# Sequence changes in a minibinder against the fluoride channel FluC

The target was the fluoride-specific ion channel FluC from Planctomycetota.

Target sequence: MNSMNVMNSGLHWLLLACAGAVGTLLRAGCNHLSVRYLGSGFPWATLGVNVLGSFAFGAIIGLSRSRDAMPIAVEKILLVGLLGGFTTFSSFAFQSFEMLENGRPLTGIAYILGTNIATLLAIWGGLRLFGG

Starting minibinder sequence: KKKKKKKRFKELEKEVTKIIKKVIKQSFKLFKKVVKVKSSSSDDDSSNEKLKVLAIEAFITLAELNQELFEKLEEFLLD

This is the structural model for those sequences.
Amino acid sequence: MNSMNVMNSGLHWLLLACAGAVGTLLRAGCNHLSVRYLGSGFPWATLGVNVLGSFAFGAIIGLSRSRDAMPIAVEKILLVGLLGGFTTFSSFAFQSFEMLENGRPLTGIAYILGTNIATLLAIWGGLRLFGG
Amino acid sequence: KKKKKKKRFKELEKEVTKIIKKVIKQSFKLFKKVVKVKSSSSDDDSSNEKLKVLAIEAFITLAELNQELFEKLEEFLLD
Repeated sequence: MNSMNVMNSGLHWLLLACAGAVGTLLRAGCNHLSVRYLGSGFPWATLGVNVLGSFAFGAIIGLSRSRDAMPIAVEKILLVGLLGGFTTFSSFAFQSFEMLENGRPLTGIAYILGTNIATLLAIWGGLRLFGG
Repeated sequence: KKKKKKKRFKELEKEVTKIIKKVIKQSFKLFKKVVKVKSSSSDDDSSNEKLKVLAIEAFITLAELNQELFEKLEEFLLD
């Protein structure tokens, strides 16, 4: 009882914040590498982190709930903290809108469709491969 | 208890598949609309404005389906 209340509350918030910081730094690193090796003409980093994050999301759910449970607190730190910082809807939305406003509507449509299809297939793949 | 958790996980997989099918269907409908816009107009300015409207519509529709998916995933996690 008391081990789950006070100390877990404070430690949980600290671990969540640290996981979020790590996820954000990983995303920033992916952005850096994408610009360096693929250029800045298409948001490959945002696509990549959202697809990989969606796969990891499905995998964590599959491992946690179908094979052996990890504690709910650990699940939340990974899903909300780490993957929340790693993935980014706001960058996806901004980049989609930027393409539309800058005379590239076909590229924007492809990005919107591609991201949605790829991320959903990635979640499905993670659920299937790690859920048994 | 293990059978119940596995049954709930299988129901989640079915819901995810259902939403993916909806997204693919909506994506195909958008693709058809894009082809129609490009084939019916040679004016780049008019075509771009129509495509922009289609893209915004698609963004909203697909975002709603994604939100539905994450609501299902969240319900599963909280149980």

All structures, and the effect of every mutation, were inferred from computational predictions rather than measured.

## Trial 1: L12V/L73K

The binder mutations L12V/L73K were expected to reduce affinity greatly relative to the parent sequence (the best design so far, here the starting one). L12 had only grazed target I61 and L127, whereas L73 lay against target F57 and I61. The variant could not be placed reliably. A charged lysine on that nonpolar surface was a plausible cause, although the mutations were not separated.

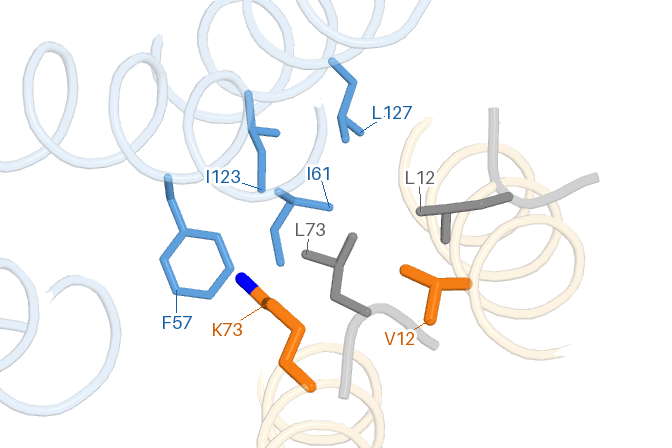
L73K and L12V near target F57, I61 and L127, with old side chains in gray, new ones in orange and target residues in blue. Dashes in these pictures mark polar contacts in a single prediction; some don't hold up in repeat predictions, and the text doesn't count them.

## Trial 2: F9N/F76H

For F9N/F76H, a large reduction in affinity was expected. In the parent sequence, F9 on the first helix covered target G62, S66, L127 and G131, and F76 on the second met target I61 and R65. No dependable binding arrangement emerged, perhaps because both replacements were smaller and more polar.

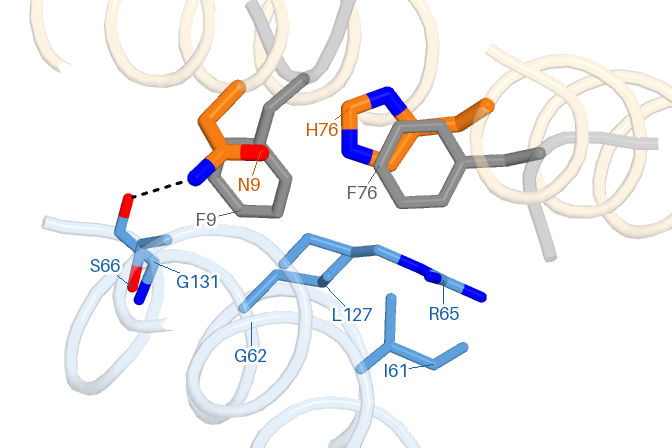
F9N and F76H with target I61, G62, R65 and L127.

## Trial 3: L69F

L69F was expected to leave affinity about the same. The leucine had touched target L120, and the phenylalanine reached target I123 instead. Binder F9 gained a contact while binder L30, F70 and F76 lost some, suggesting that the ring rearranged the hydrophobic packing without improving it. The mutation was not kept.

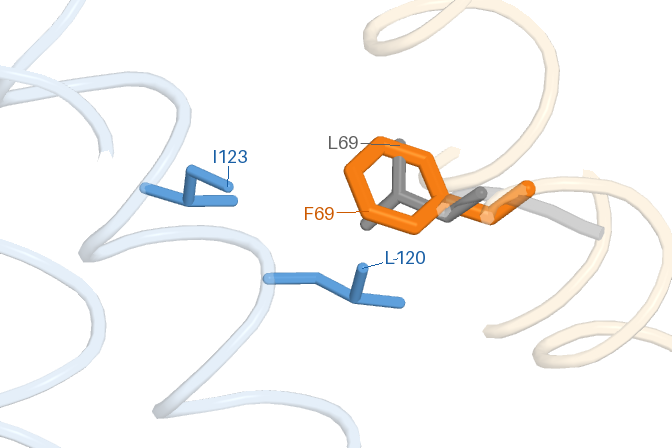
L69F beside target L120 and I123.

## Trial 4: L51M/F70I

Affinity was expected to fall sharply with L51M/F70I. L51 had rested on target P105, L106 and I109, and F70 on target F57 and I123. The resulting complex was too uncertain to interpret. Both replacements were hydrophobic, so shape, such as the loss of the broad ring at position 70, may have mattered more than polarity.

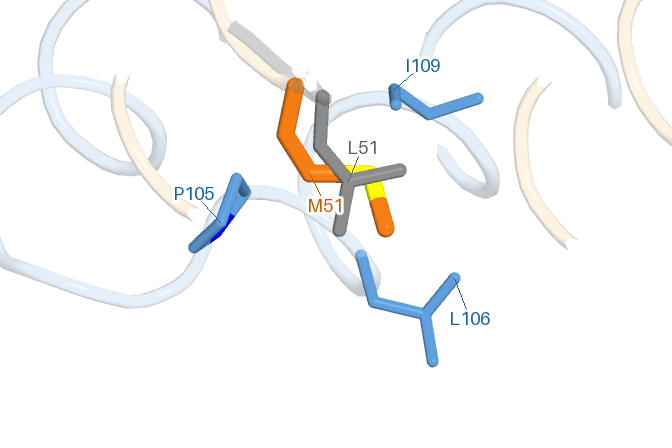
L51M with target P105, L106 and I109.

## Trial 5: F9E/E13Q

The F9E/E13Q pair was expected to reduce affinity severely, and it gave no trustworthy complex. E13 had made only marginal contact with target L127 and R128, while F9 was well seated around target G62 and L127. As in trial 2, a polar replacement for F9 was a likely contributor, though again it was not tested alone.

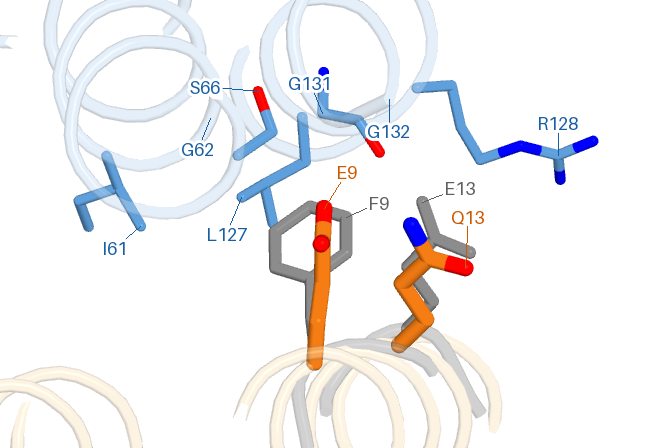
F9E and E13Q near target G62, L127, R128 and G131.

## Trial 6: F59H

On its own, F59H was expected to reduce affinity. F59 had occupied a patch formed by target F89, F92, A93 and I112. Histidine retained most of these neighbors and hydrogen-bonded to target S96, but lost F89; binder L30 and F76 also lost contacts. The hydrogen bond apparently did not compensate for a smaller, more polar ring in these aromatic surroundings.

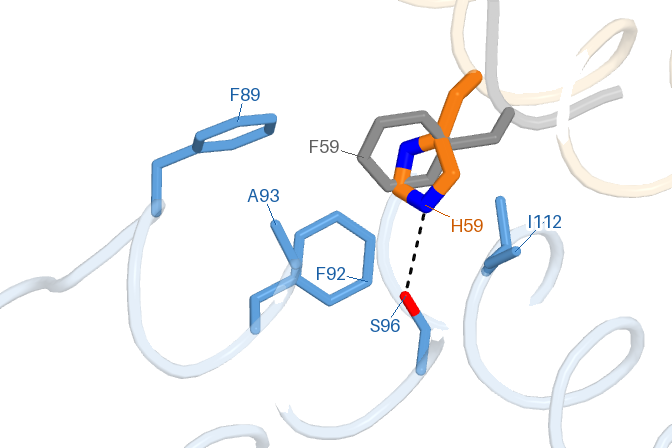
F59H among target F89, F92, A93, S96 and I112.

## Trial 7: L51F/L62K

A steep drop in affinity was expected from L51F/L62K. L51 had adjoined target P105, L106 and I109, and L62 had lain against target N116. The variant's position on the target was unresolved. Either crowding at position 51 or a partly buried charge at position 62 could have been responsible.

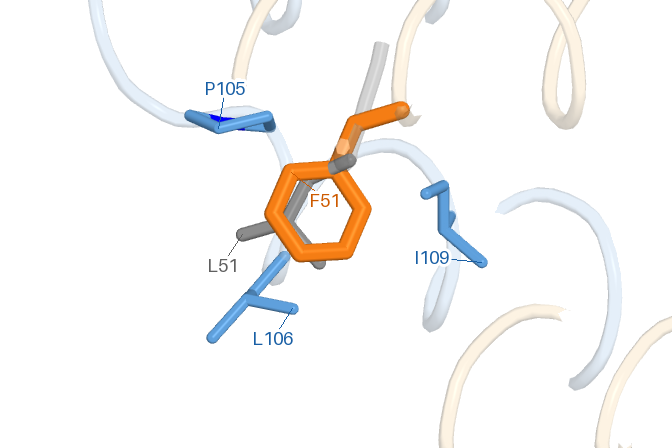
L51F beside target P105, L106 and I109.

## Trial 8: N48T

N48T was expected to reduce affinity. Both asparagine and threonine touched target P105, so the local contacts did not explain the result. A distant hydrogen bond between binder T17 and target W124 disappeared, with no evident link to the mutation.

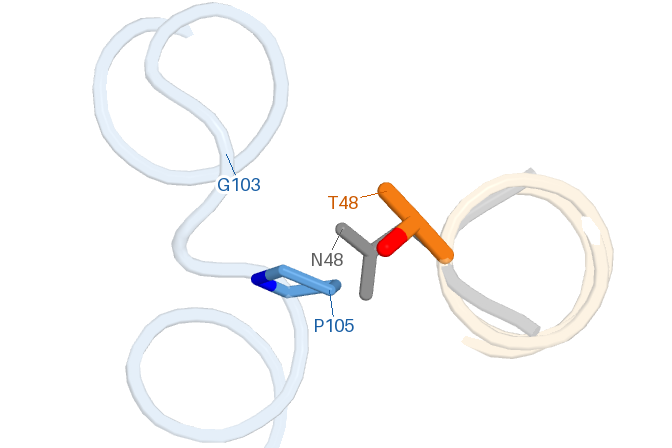
N48T near target G103 and P105.

## Trial 9: K5R

K5R was expected to enhance affinity. The lysine had merely brushed target R65, whereas the arginine formed a hydrogen bond with target S64, plausibly helped by the reach and multiple donors of its guanidinium group. Binder F9 also gained target I61, while binder F76 lost target R65. This variant became the parent sequence.

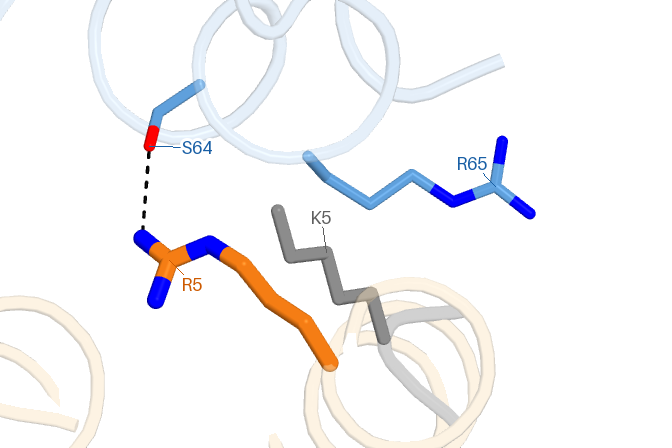
K5R with target S64 and R65.

## Trial 10: K6E/L54I

Together, K6E/L54I were expected to enhance affinity. K6 had lain against the like-charged target R65; glutamate kept that contact and added a salt bridge, although binder K10 now sat near the same arginine. L54 had no consistent partner, but isoleucine reached target I109. Either the charge pairing or the added packing could have helped, and both mutations joined K5R in the parent sequence.

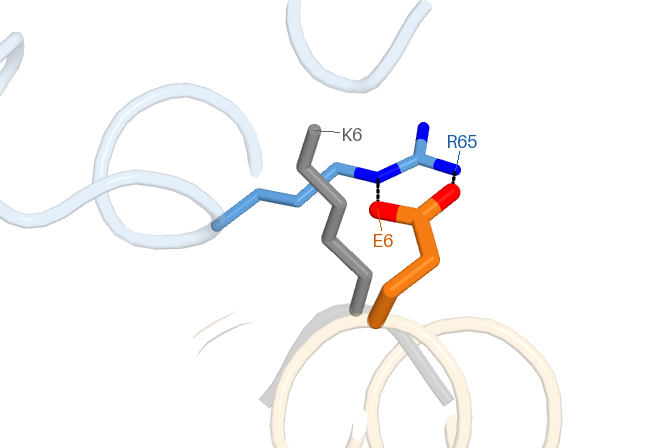
K6E beside target R65.

## Trial 11: E6P/F59I

E6P/F59I was expected to reduce affinity substantially. Proline still touched target R65 but could not form the salt bridge, and it may have disturbed the first helix. F59 had spanned target F89, F92, A93, S96, F97 and I112, of which isoleucine retained only I112. That loss agreed with trial 6 in suggesting a need for a large nonpolar ring, although the proline's share was unknown.

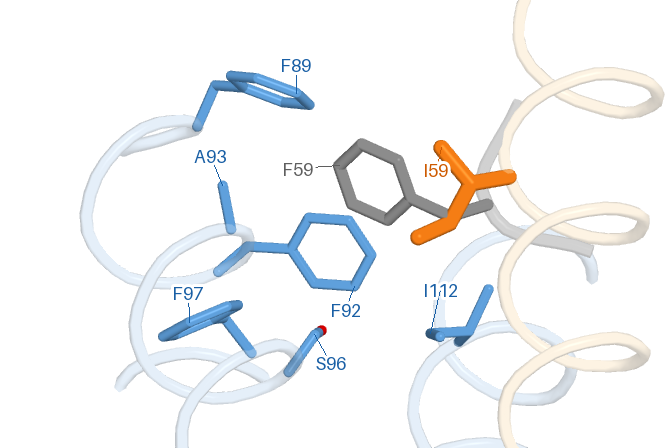
F59I with target F89, F92, F97 and I112.

## Trial 12: L51I

Little change in affinity was expected from L51I. The side chain stayed on target P105 and exchanged target I109 for L106. Trading one aliphatic neighbor for another appeared to be an even exchange, and the parent sequence was retained.

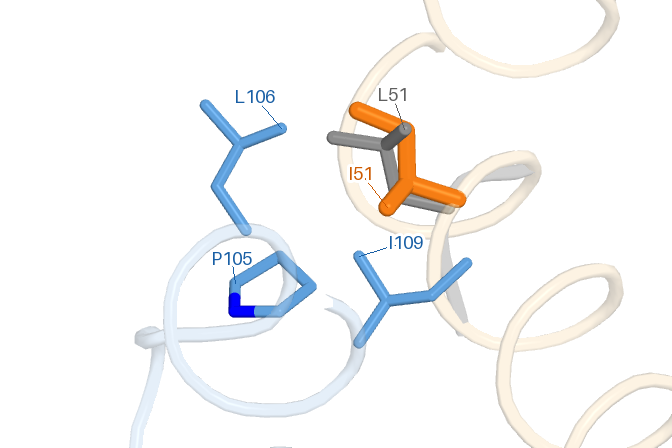
L51I against target P105, L106 and I109.

## Trial 13: I54V/A55V

With I54V/A55V, affinity was expected to decrease. Position 54 kept target I109, and V55 added target P105 to the alanine's contacts with target L100 and I109. Binder L30 also gained target L113. These gains did not account for the outcome, though valine's lower helix propensity or a tight fit at position 55 might have contributed.

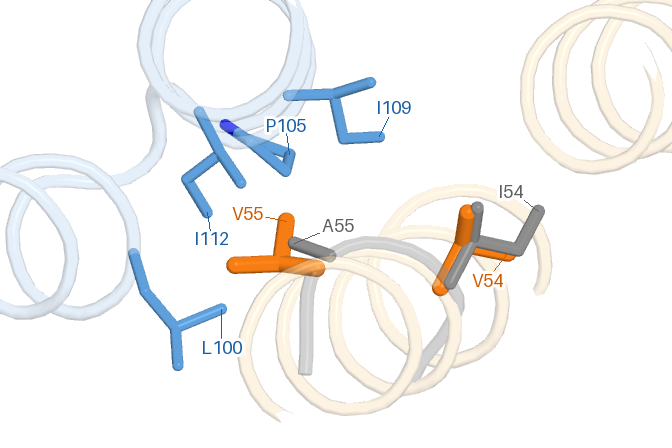
A55V and I54V near target L100, P105 and I109.

## Trial 14: V23T/L51N

V23T/L51N was expected to have essentially no effect on affinity and was not adopted. Threonine, similar in shape to valine, remained on target L120. N51 kept target P105 but lost I109, and binder N66 lost its hydrogen bond to target N116. Position 51 thus seemed tolerant of polarity, casting more suspicion on F70I and L62K in trials 4 and 7, without excluding a problem with longer side chains at 51.

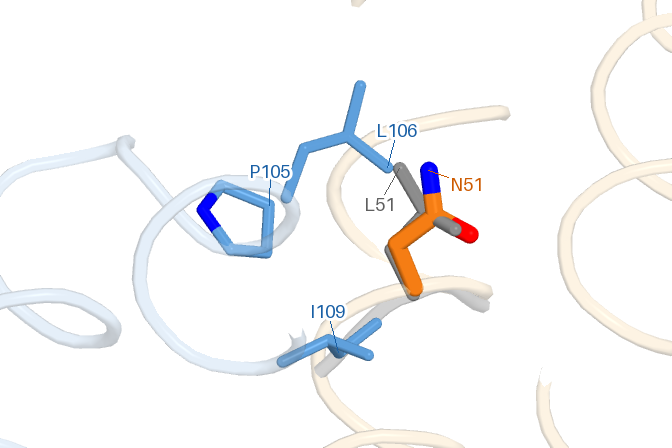
L51N near target P105, L106 and I109.

## Trial 15: V23I/A58G

The expected effect of V23I/A58G was a reduction in affinity. Position 23 stayed on target L120, while glycine gave up the alanine's slight contact with target I112 and L113. Nearby, binder I54 and L62 lost target I109 and L113, respectively. Glycine may have loosened the second helix, outweighing gains such as a salt bridge from binder K2 to target D68, but its effect was not isolated.

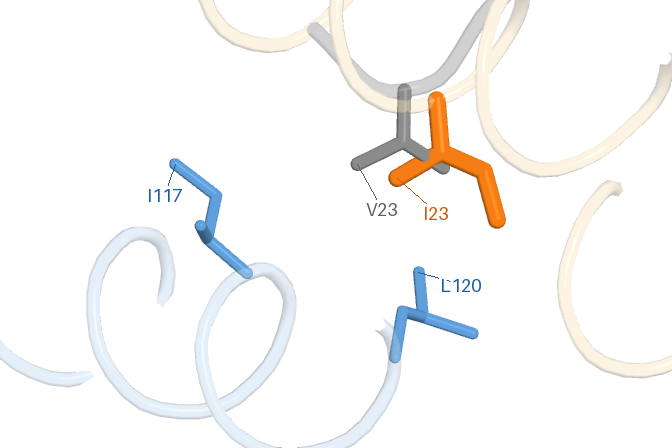
V23I beside target I117 and L120.

## Trial 16: L73S

Affinity was expected to remain roughly unchanged with L73S. The leucine had contacted target I61, whereas serine touched target F57. Binder L77 also reached F57, and binder L69 shifted from target L120 to I123, possibly compensating for the lost bulk. If position 73 contributed to the result of trial 1, lysine's charge or length was therefore the likelier reason. The parent sequence kept its leucine.

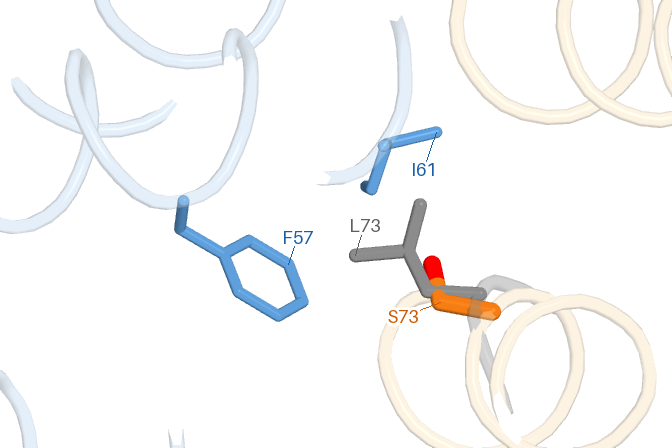
L73S with target F57 and I61.

## Trial 17: V34K/L62Y

V34K/L62Y was expected to bring a major reduction in affinity. K34 kept target I109 and added L106, placing a charged residue against aliphatic ones. Y62 retained target N116 but lost the leucine's contact with target L113, and binder E6, N48 and L69 also lost contacts. Tyrosine may have been too bulky, although the lysine could equally have been responsible.

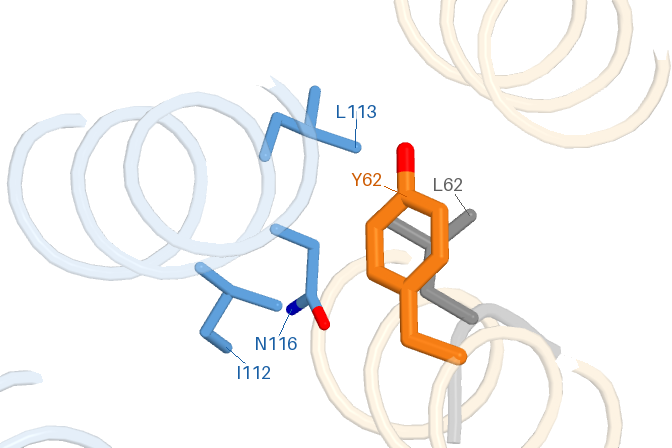
L62Y near target I112, L113 and N116.

## Trial 18: A63N/L77A

A63N/L77A was expected to enhance affinity. A63 had no stable target contact, and asparagine only skimmed target F89, F92 and N116. A77 preserved the backbone hydrogen bond to target R67 but gave up the leucine's packing against target I61, E75 and L79. Binder R5, N66 and L69 gained target R65, L120 and I123, respectively, so the helices may have settled more favorably, though neither mutation could be credited alone. Both were kept.

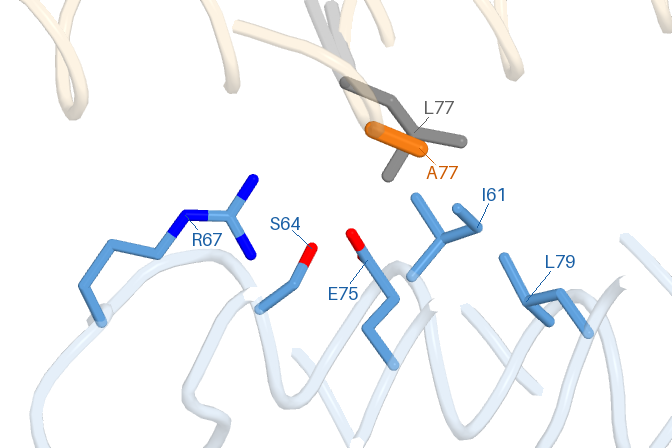
L77A with target I61, R67, E75 and L79.

## The final design and the preferences of FluC

The best design carried K5R/K6E/L54I/A63N/L77A. Its interface was predicted with confidence, and it was expected to have much higher affinity than the starting design.

Final sequence: KKKKREKRFKELEKEVTKIIKKVIKQSFKLFKKVVKVKSSSSDDDSSNEKLKVIAIEAFITLNELNQELFEKLEEFALD

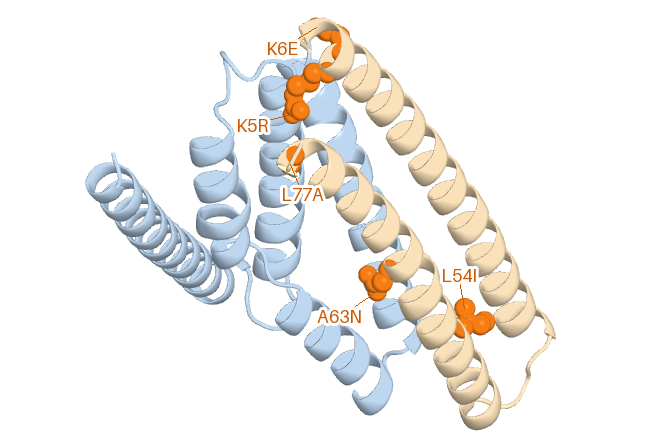
The final complex, with the target in pale blue, the binder in pale orange and side chains that differ from the start as orange spheres.

The predictions favored a largely hydrophobic face on two helices. The clearest requirement was phenylalanine at binder position 59, against target F89, F92, A93, F97 and I112. Paired mutations also pointed, less directly, to keeping binder F9 over target G62 and L127, F70 on target F57 and I123, F76 on target I61 and R65, and L62 on target L113 and N116. Around target I109, the favored combination was binder I54 with a small A55, and binder V16 and I20 extended the nonpolar surface toward target L127 and W124.

At the polar edge, the predictions favored arginine at binder position 5, hydrogen-bonded to the backbone of target S64, and probably glutamate at position 6, opposite target R65. Binder position 77 needed no large side chain, at least alongside N63, and positions 23, 51, 69 and 73 tolerated some substitutions.

The predictions argued against smaller or more polar replacements for the interface phenylalanines, and against threonine at binder position 48. On the weaker evidence of paired mutations, they also disfavored lysine on the hydrophobic face, tyrosine at position 62, and proline or glycine within the helices.